The target is a DUF4404 family protein from Streptomyces.

Target sequence: MGTYHFHGGVSGVQNSFGDHNQNLLVANLDELVERVRAEQPAQTSEAEQLRDELVLAATQNRPVDQSRTREWLTTIREGAGASSGVLTLVTSLTALLGL

Starting nanobody binder (both chains are numbered sequentially): QVQLQESGGGLVQAGGSLRLSCTTSGRTFGINNISWFRQAPGEEREFVGAIMIERGRTYYADSVKGRFTISRDNAKNTFYLQMNSLKTEDTAVYYCAALQLTSGSSPVNDDYWGQGTQVTVSS

Backbone model:
Amino acid sequence: MGTYHFHGGVSGVQNSFGDHNQNLLVANLDELVERVRAEQPAQTSEAEQLRDELVLAATQNRPVDQSRTREWLTTIREGAGASSGVLTLVTSLTALLGL
Amino acid sequence: QVQLQESGGGLVQAGGSLRLSCTTSGRTFGINNISWFRQAPGEEREFVGAIMIERGRTYYADSVKGRFTISRDNAKNTFYLQMNSLKTEDTAVYYCAALQLTSGSSPVNDDYWGQGTQVTVSS
Repeated sequence: MGTYHFHGGVSGVQNSFGDHNQNLLVANLDELVERVRAEQPAQTSEAEQLRDELVLAATQNRPVDQSRTREWLTTIREGAGASSGVLTLVTSLTALLGL
Repeated sequence: QVQLQESGGGLVQAGGSLRLSCTTSGRTFGINNISWFRQAPGEEREFVGAIMIERGRTYYADSVKGRFTISRDNAKNTFYLQMNSLKTEDTAVYYCAALQLTSGSSPVNDDYWGQGTQVTVSS
């Protein structure tokens, strides 16, 4: 499992990204993609694109695209069952990203 | 570690096309994406686009979407930036980079960059 390093400021978004929060974000992202592939495969593309954006932002030392990220999380949430692990992970990621 | 070499730059008229190549040598283990950046004189380096190593999905800066395409050869060691409908503002030195995330227990690894290739778009 890799650790993502998010550098640079996040304008207008409260964030608490430290090494501990980055590790939680990474674990949540990988698990989210895995569960979406298994439980709601119609949203696999959205989960993979969400992961890709976070990786690109980290490797480029830039803020995430908040608009697209919110949109992907919303789409994944709408495809999830009421008490699914996907809903839990989407909620955690939304909170970690300050969305 | 990976080594990168860009090629294919040159002079082209506005509206024209050009294809850049980024040849990788060495191991790509741990590399998450191959990205293209460009830098015009007196400006900061600008992201152009990326290809994700694992699944090959591509991403582009808004300024080049629809005009530039990133692809990879069958041997998976050469990456291309196809640039169509070129504009004078595309004039820059273009760099390819091999970028990676680090493990949580290790320092951040250095990214790997090519030497750059000049693209000049004349009006």

All structures and binding effects described here are computed, not measured.

## Trial 1: A change in each loop

Are F29P, M52N and T102D likely to make the binder stickier toward the target?

Prediction: No, likely far less sticky. In the binder's CDR2, M52 rests against target D52 and L56, while binder F29 and T102 have no consistent partner. The variant cannot be placed reliably on the target. Losing the nonpolar methionine is a plausible cause, though proline could also distort CDR1. The starting design remains the template, the best design so far, on which each trial builds.

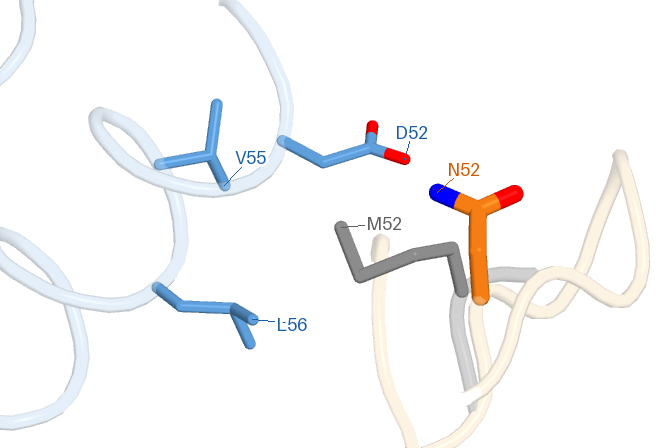
M52N with the old side chain in gray, the new one in orange, and target D52, V55 and L56 in blue. Each close-up shows one of several predicted models, with close polar atoms joined by dashes; the text follows the consensus of the predictions, so the two can differ.

## Trial 2: Two arginines and a glycine

Suppose R55D, R57Y and G104N were introduced into the binder. What would happen to its binding?

Prediction: It would probably weaken sharply. Binder R55 forms a salt bridge with target E48, and binder R57 with target E48 and D52, whereas binder G104 only grazes target N23. No convincing complex emerges after the changes. Removing two positive charges and adding a negative one probably suits this acidic patch poorly.

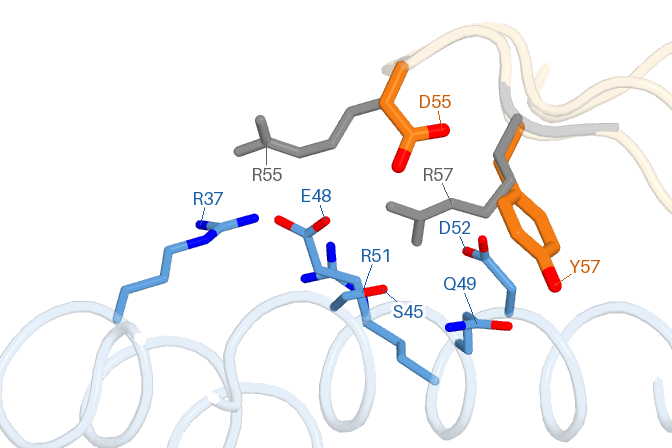
R57Y and R55D near target R37, E48, Q49 and D52.

## Trial 3: Leucine for methionine

Does M52L strengthen how the binder holds onto the target?

Prediction: No, binding gets much weaker. Methionine's packing against target D52 and L56 gives way to an uncertain placement of the whole binder. Both side chains are hydrophobic, so this single change suggests that shape matters: flexible, unbranched methionine may fit against the helix where forked leucine cannot.

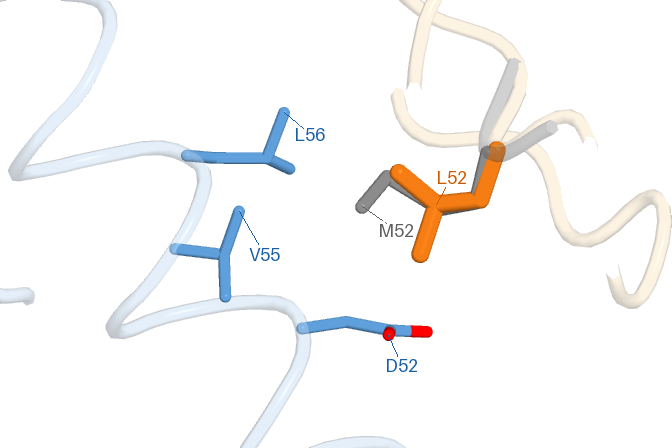
M52L beside target D52, V55 and L56.

## Trial 4: Positions 57 and 104

Are R57L and G104E likely to make the binder stickier?

Prediction: No, likely much less sticky. Leucine cannot reproduce the salt bridges from binder R57 to target E48 and D52, and glutamate adds bulk and charge where glycine sits near target N23. The variant has no dependable bound position, and either change could be responsible.

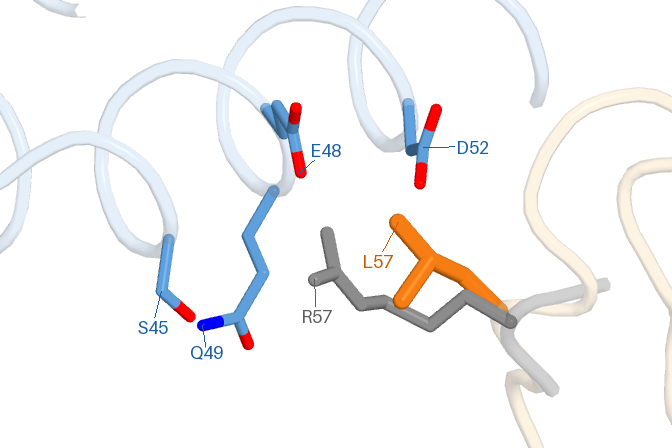
R57L near target S45, E48, Q49 and D52.

## Trial 5: The CDR2 arginine pair

Suppose the binder carried R55D and R57L. What would happen to its binding?

Prediction: It would probably weaken greatly. Both arginines that pair with target E48 are gone, along with the bridge to target D52, and the binder's position becomes uncertain. With CDR3 untouched, the loss traces to this pair of changes, plausibly because an acid and a hydrocarbon make poor partners for the target's carboxylates.

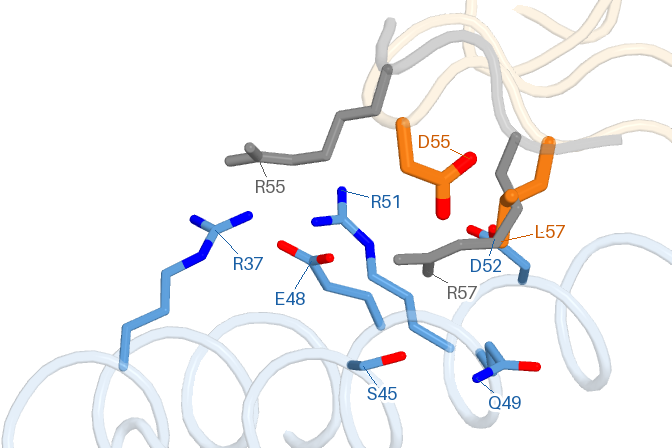
R57L and R55D with target R37, E48, Q49 and D52.

## Trial 6: Serine at 55

Does R55S strengthen the binder's hold?

Prediction: No, binding stays roughly where it was. The binder shifts, and its serine only brushes target D52. Arginine offers a salt bridge to target E48 but also lies near the positive target R37, so losing an attraction and a repulsion together may even out. The template keeps R55.

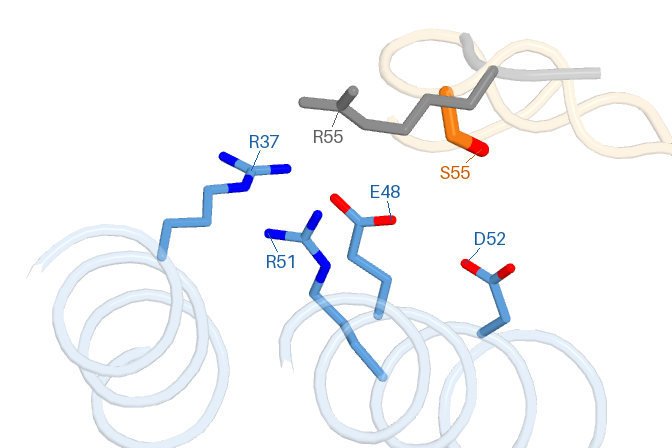
R55S among target R37, E48, R51 and D52.

## Trial 7: A tyrosine and two CDR3 neighbors

Are Y59N, T102R and S103G likely to make the binder stickier toward the target?

Prediction: No, likely far less sticky. Binder Y59 hydrogen-bonds to target D52 and lies against both it and target L56, while binder T102 and S103 make no lasting contact. No reliable complex is found for the variant. Asparagine lacks tyrosine's reach and broad ring, which may explain the loss, although the CDR3 changes could contribute.

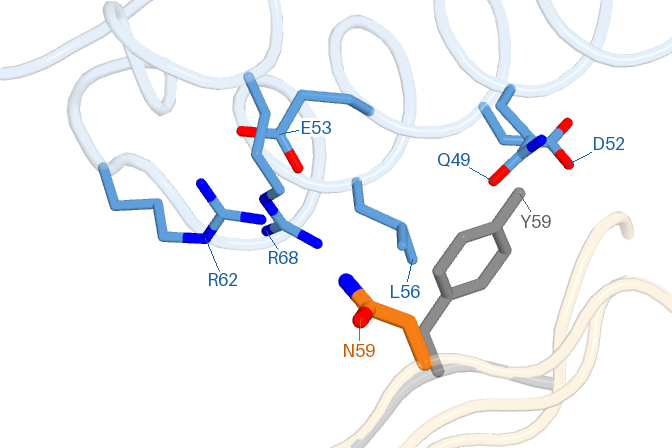
Y59N near target D52, E53 and L56.

## Trial 8: Positions 33 and 101

Suppose N33E and L101I were introduced. How would binding respond?

Prediction: It would probably fall steeply. Binder N33 lightly touches target V55 and T59, and binder L101 leans on that same valine. The variant's placement is unresolved. A new charge beside a nonpolar patch could be costly, as could isoleucine's different branching, and the trial does not separate them.

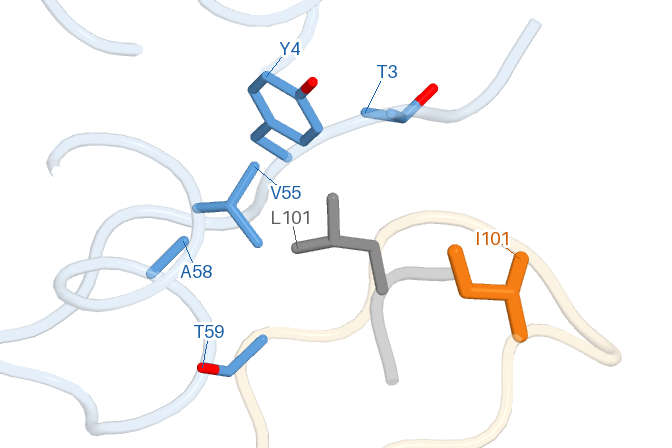
L101I with target V55, A58 and T59.

## Trial 9: Two CDR3 aspartates

Do D110I and D111L strengthen how the binder holds onto the target?

Prediction: Yes, they strengthen binding greatly. Neither aspartate has a steady partner, but binder I110 now packs against target H7, and binder L111 skims target Q14 and T59. The binder moves, and its L101 loses its packing on target V55. Trading two charges for nonpolar surface probably helps CDR3 settle against the target, though neither change can be credited alone. Both enter the template.

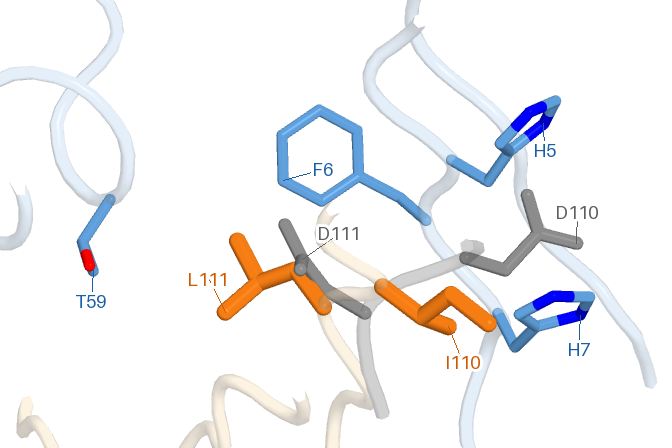
D111L and D110I beside target H5, F6, H7 and T59.

## Trial 10: Valine at 111

Is L111V likely to make the binder stickier?

Prediction: No, likely less sticky. The binder shifts, exchanging leucine's faint contacts with target Q14 and T59 for valine's faint contacts with target H5 and V10. Valine is shorter and branches closer to the backbone, but such slight contacts do not clearly explain the decline.

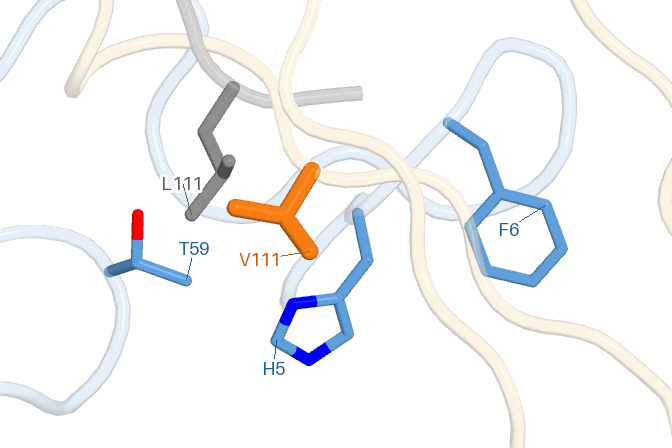
L111V near target H5, F6 and T59.

## Trial 11: Positions 33 and 54

Suppose N33L and E54W were introduced into the binder. What would happen to its binding?

Prediction: It would probably weaken severely. In the current template, binder N33 hydrogen-bonds to target T59. Binder E54 forms salt bridges with target R37 and R51, despite lying near the acidic target E48. The variant finds no convincing placement, plausibly because two bulkier, hydrophobic side chains cannot preserve those polar pairings.

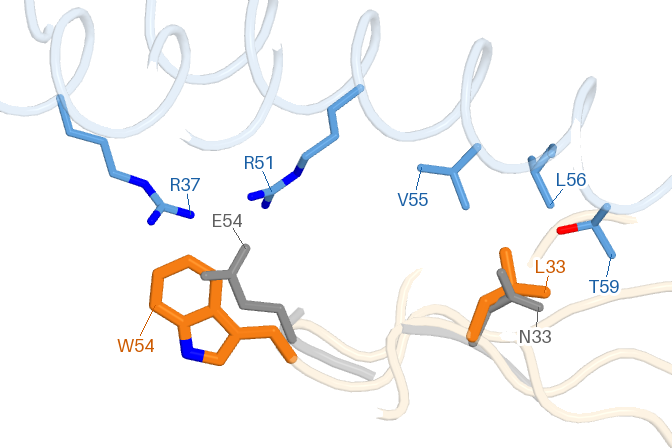
E54W and N33L with target R37, R51, V55 and T59.

## Trial 12: Histidine at 111

Does L111H strengthen the binder's grip on the target?

Prediction: Yes, it strengthens binding. Where leucine makes only glancing contacts, histidine packs against target Y4 and hydrogen-bonds to the backbone of target T59, while its own backbone pairs with that of target S11. As the binder adjusts, its L99 meets target A58 and T59, and its T102 gains a backbone hydrogen bond with target Q22. A ring that can both pack and hydrogen-bond seems to suit this partly polar site. H111 joins the template.

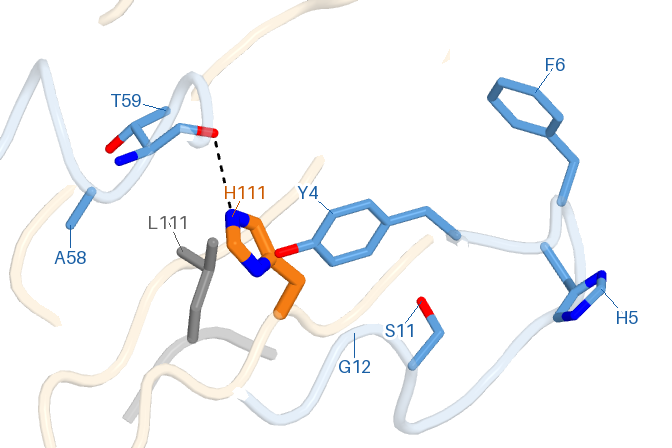
L111H among target Y4, S11, A58 and T59.

## Trial 13: Positions 103 and 111

Are S103Y and H111I likely to make the binder stickier?

Prediction: No, likely less sticky. Tyrosine replaces serine's light touch on target N23 with packing and a hydrogen bond to target D30. Isoleucine, however, only grazes the target and keeps neither of histidine's hydrogen bonds. The binder shifts, losing contacts from its L99 to target A58 and from its T102 and P107 to target Q22. These losses appear to outweigh whatever tyrosine adds.

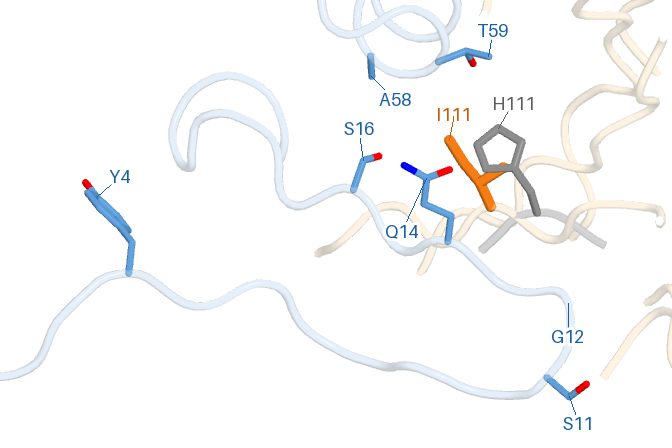
H111I near target Y4, S11, G12 and T59.

## Trial 14: Leucine at 109

Suppose N109L were introduced. What would happen to binding?

Prediction: It would probably weaken. Binder N109 packs against target Q14, pairs with its backbone and hydrogen-bonds to target S16. Leucine rests on target Q22 instead. In the altered arrangement, binder L101 reaches target V26, but binder L99 and T102 lose their links to target A58, T59 and Q22. Here the new packing apparently fails to repay the lost contacts.

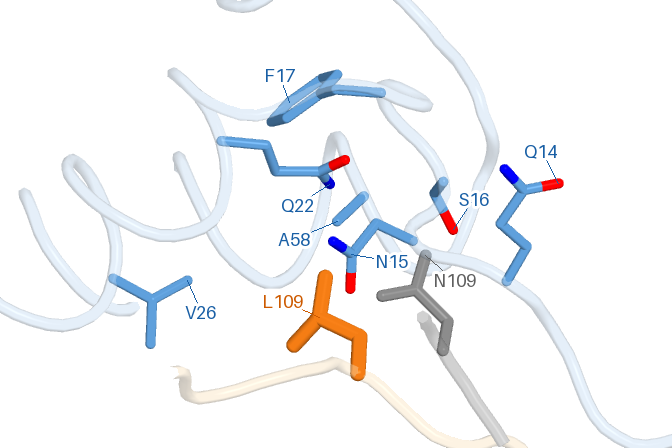
N109L with target Q14, S16, Q22 and V26.

## Trial 15: Positions 32, 57 and 109

Do N32L, R57N and N109L together strengthen how the binder holds onto the target?

Prediction: Yes, they strengthen binding. Binder L32 turns a marginal contact with target V55 into nonpolar packing. Binder N57 gives up arginine's salt bridges but hydrogen-bonds to target D52. Binder L109 leaves target Q14 and S16 to lie against target Q22 and V26, with a backbone hydrogen bond to target N23.

The binder also repositions: its R55 gains a salt bridge to target D52, its H111 packs against target T59, and its W113 meets target F6. It gives up links from its E54, L99 and T102 to target R51, T59 and Q22, respectively. Since N109L alone is unfavorable, its companions either offset it or help it fit differently. All three changes enter the template.

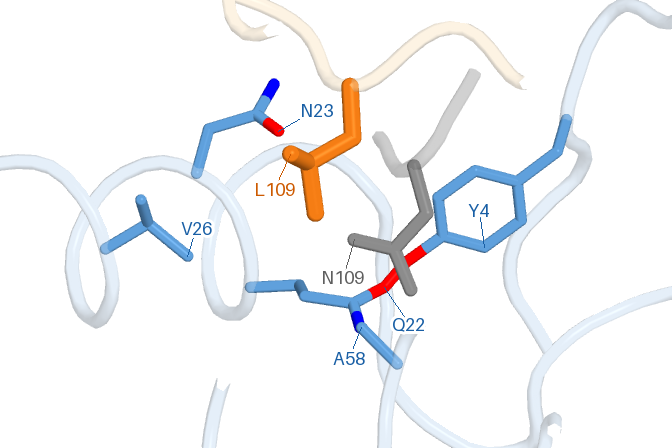
N109L beside target Q22, N23 and V26.

## Trial 16: Proline in, proline out

Are R55P, P107N and V108G likely to make the binder stickier?

Prediction: No, likely less sticky. Binder P55 cannot form arginine's salt bridges to target E48 and D52. Binder N107 and G108 merely brush the target, and the backbone hydrogen bonds from binder positions 107 and 109 to target N23 disappear. Binder M52 also loses its packing against target D52. The shifted binder gains contacts through its F47, E54 and L101, apparently not enough to compensate.

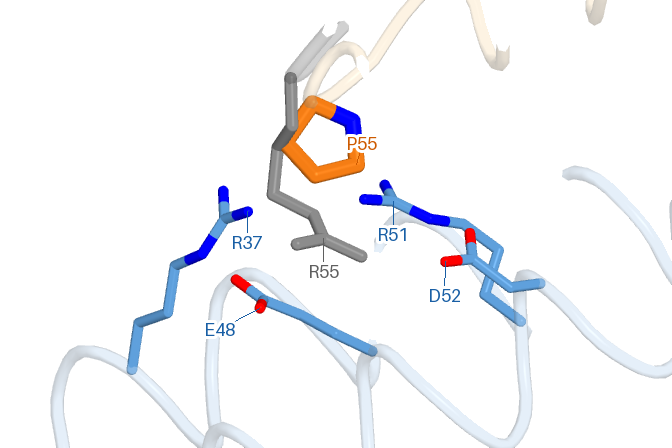
R55P near target R37, E48, R51 and D52.

## Trial 17: Serine at 55 in a new setting

Suppose R55S were introduced into the current template. What would happen to its binding?

Prediction: It would probably weaken. Serine again only skims target D52, and binder E54 gains packing against target R51. Unlike in trial 6, the arginine being removed bridges both target E48 and D52, and binder position 57 is now uncharged. R55 probably matters more once it has no neighboring arginine to share the acidic patch.

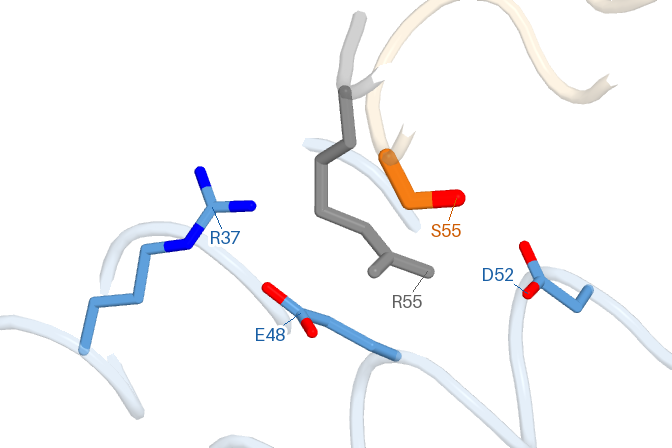
R55S with target R37, E48 and D52.

## Trial 18: Two CDR1 neighbors and position 55

Do L32F, N33P and R55G strengthen the binder's hold?

Prediction: No, binding gets much weaker. Binder F32 keeps contact with target V55 and adds target V26. Binder P33 also meets that V55, but lacks asparagine's hydrogen bond to target T59, and glycine forfeits the salt bridges to target E48 and D52. The binder moves, losing its L109 hydrogen bond to target N23 and its W113 contact with target F6. The extra packing seems a poor exchange for these combined losses.

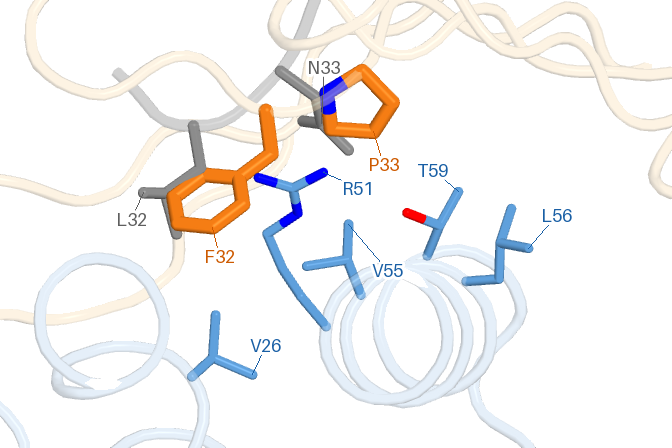
L32F and N33P near target V26, V55 and T59.

## What the target wants from a binder

The best predicted design in the series is that of trial 15, with computed binding far better than the start. It carries N32L, R57N, N109L, D110I and D111H.

Final sequence: QVQLQESGGGLVQAGGSLRLSCTTSGRTFGILNISWFRQAPGEEREFVGAIMIERGNTYYADSVKGRFTISRDNAKNTFYLQMNSLKTEDTAVYYCAALQLTSGSSPVLIHYWGQGTQVTVSS

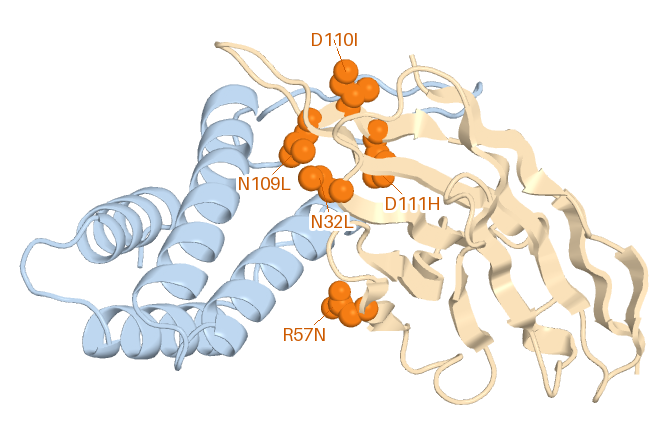
The whole final complex, with the target in pale blue, the binder in pale orange, and side chains that differ from the start as orange spheres.

The predictions favor a CDR2 that complements the target's charged helical surface. That means arginine at binder position 55 for target E48 and D52, a hydrogen-bond donor such as asparagine at binder position 57, and probably glutamate at binder position 54 for target R37. Binder M52 supplies flexible packing against target D52 and V55, while binder Y59 offers a hydroxyl to target D52 and a ring to target L56.

Elsewhere, they favor nonpolar packing mixed with hydrogen bonds. Binder L32 covers target V55, binder L99 meets target A58, and binder L101 and L109 share target V26. Binder N33 hydrogen-bonds to target T59, and CDR3 makes backbone hydrogen bonds with target N23. Histidine is the preferred residue tried at binder position 111, joining binder W113 against target F6, while the binder's framework F37 and F47 rest on target T59 and Q60.

The predictions disfavor, in the binder, the aspartate pair at 110 and 111, leucine at 52, valine at 111, and combinations that strip the polar partners from target E48, D52 or T59. They also favor judging each change in its setting, since R55S is neutral in one template and costly in another, and N109L loses ground alone yet belongs to the best combination.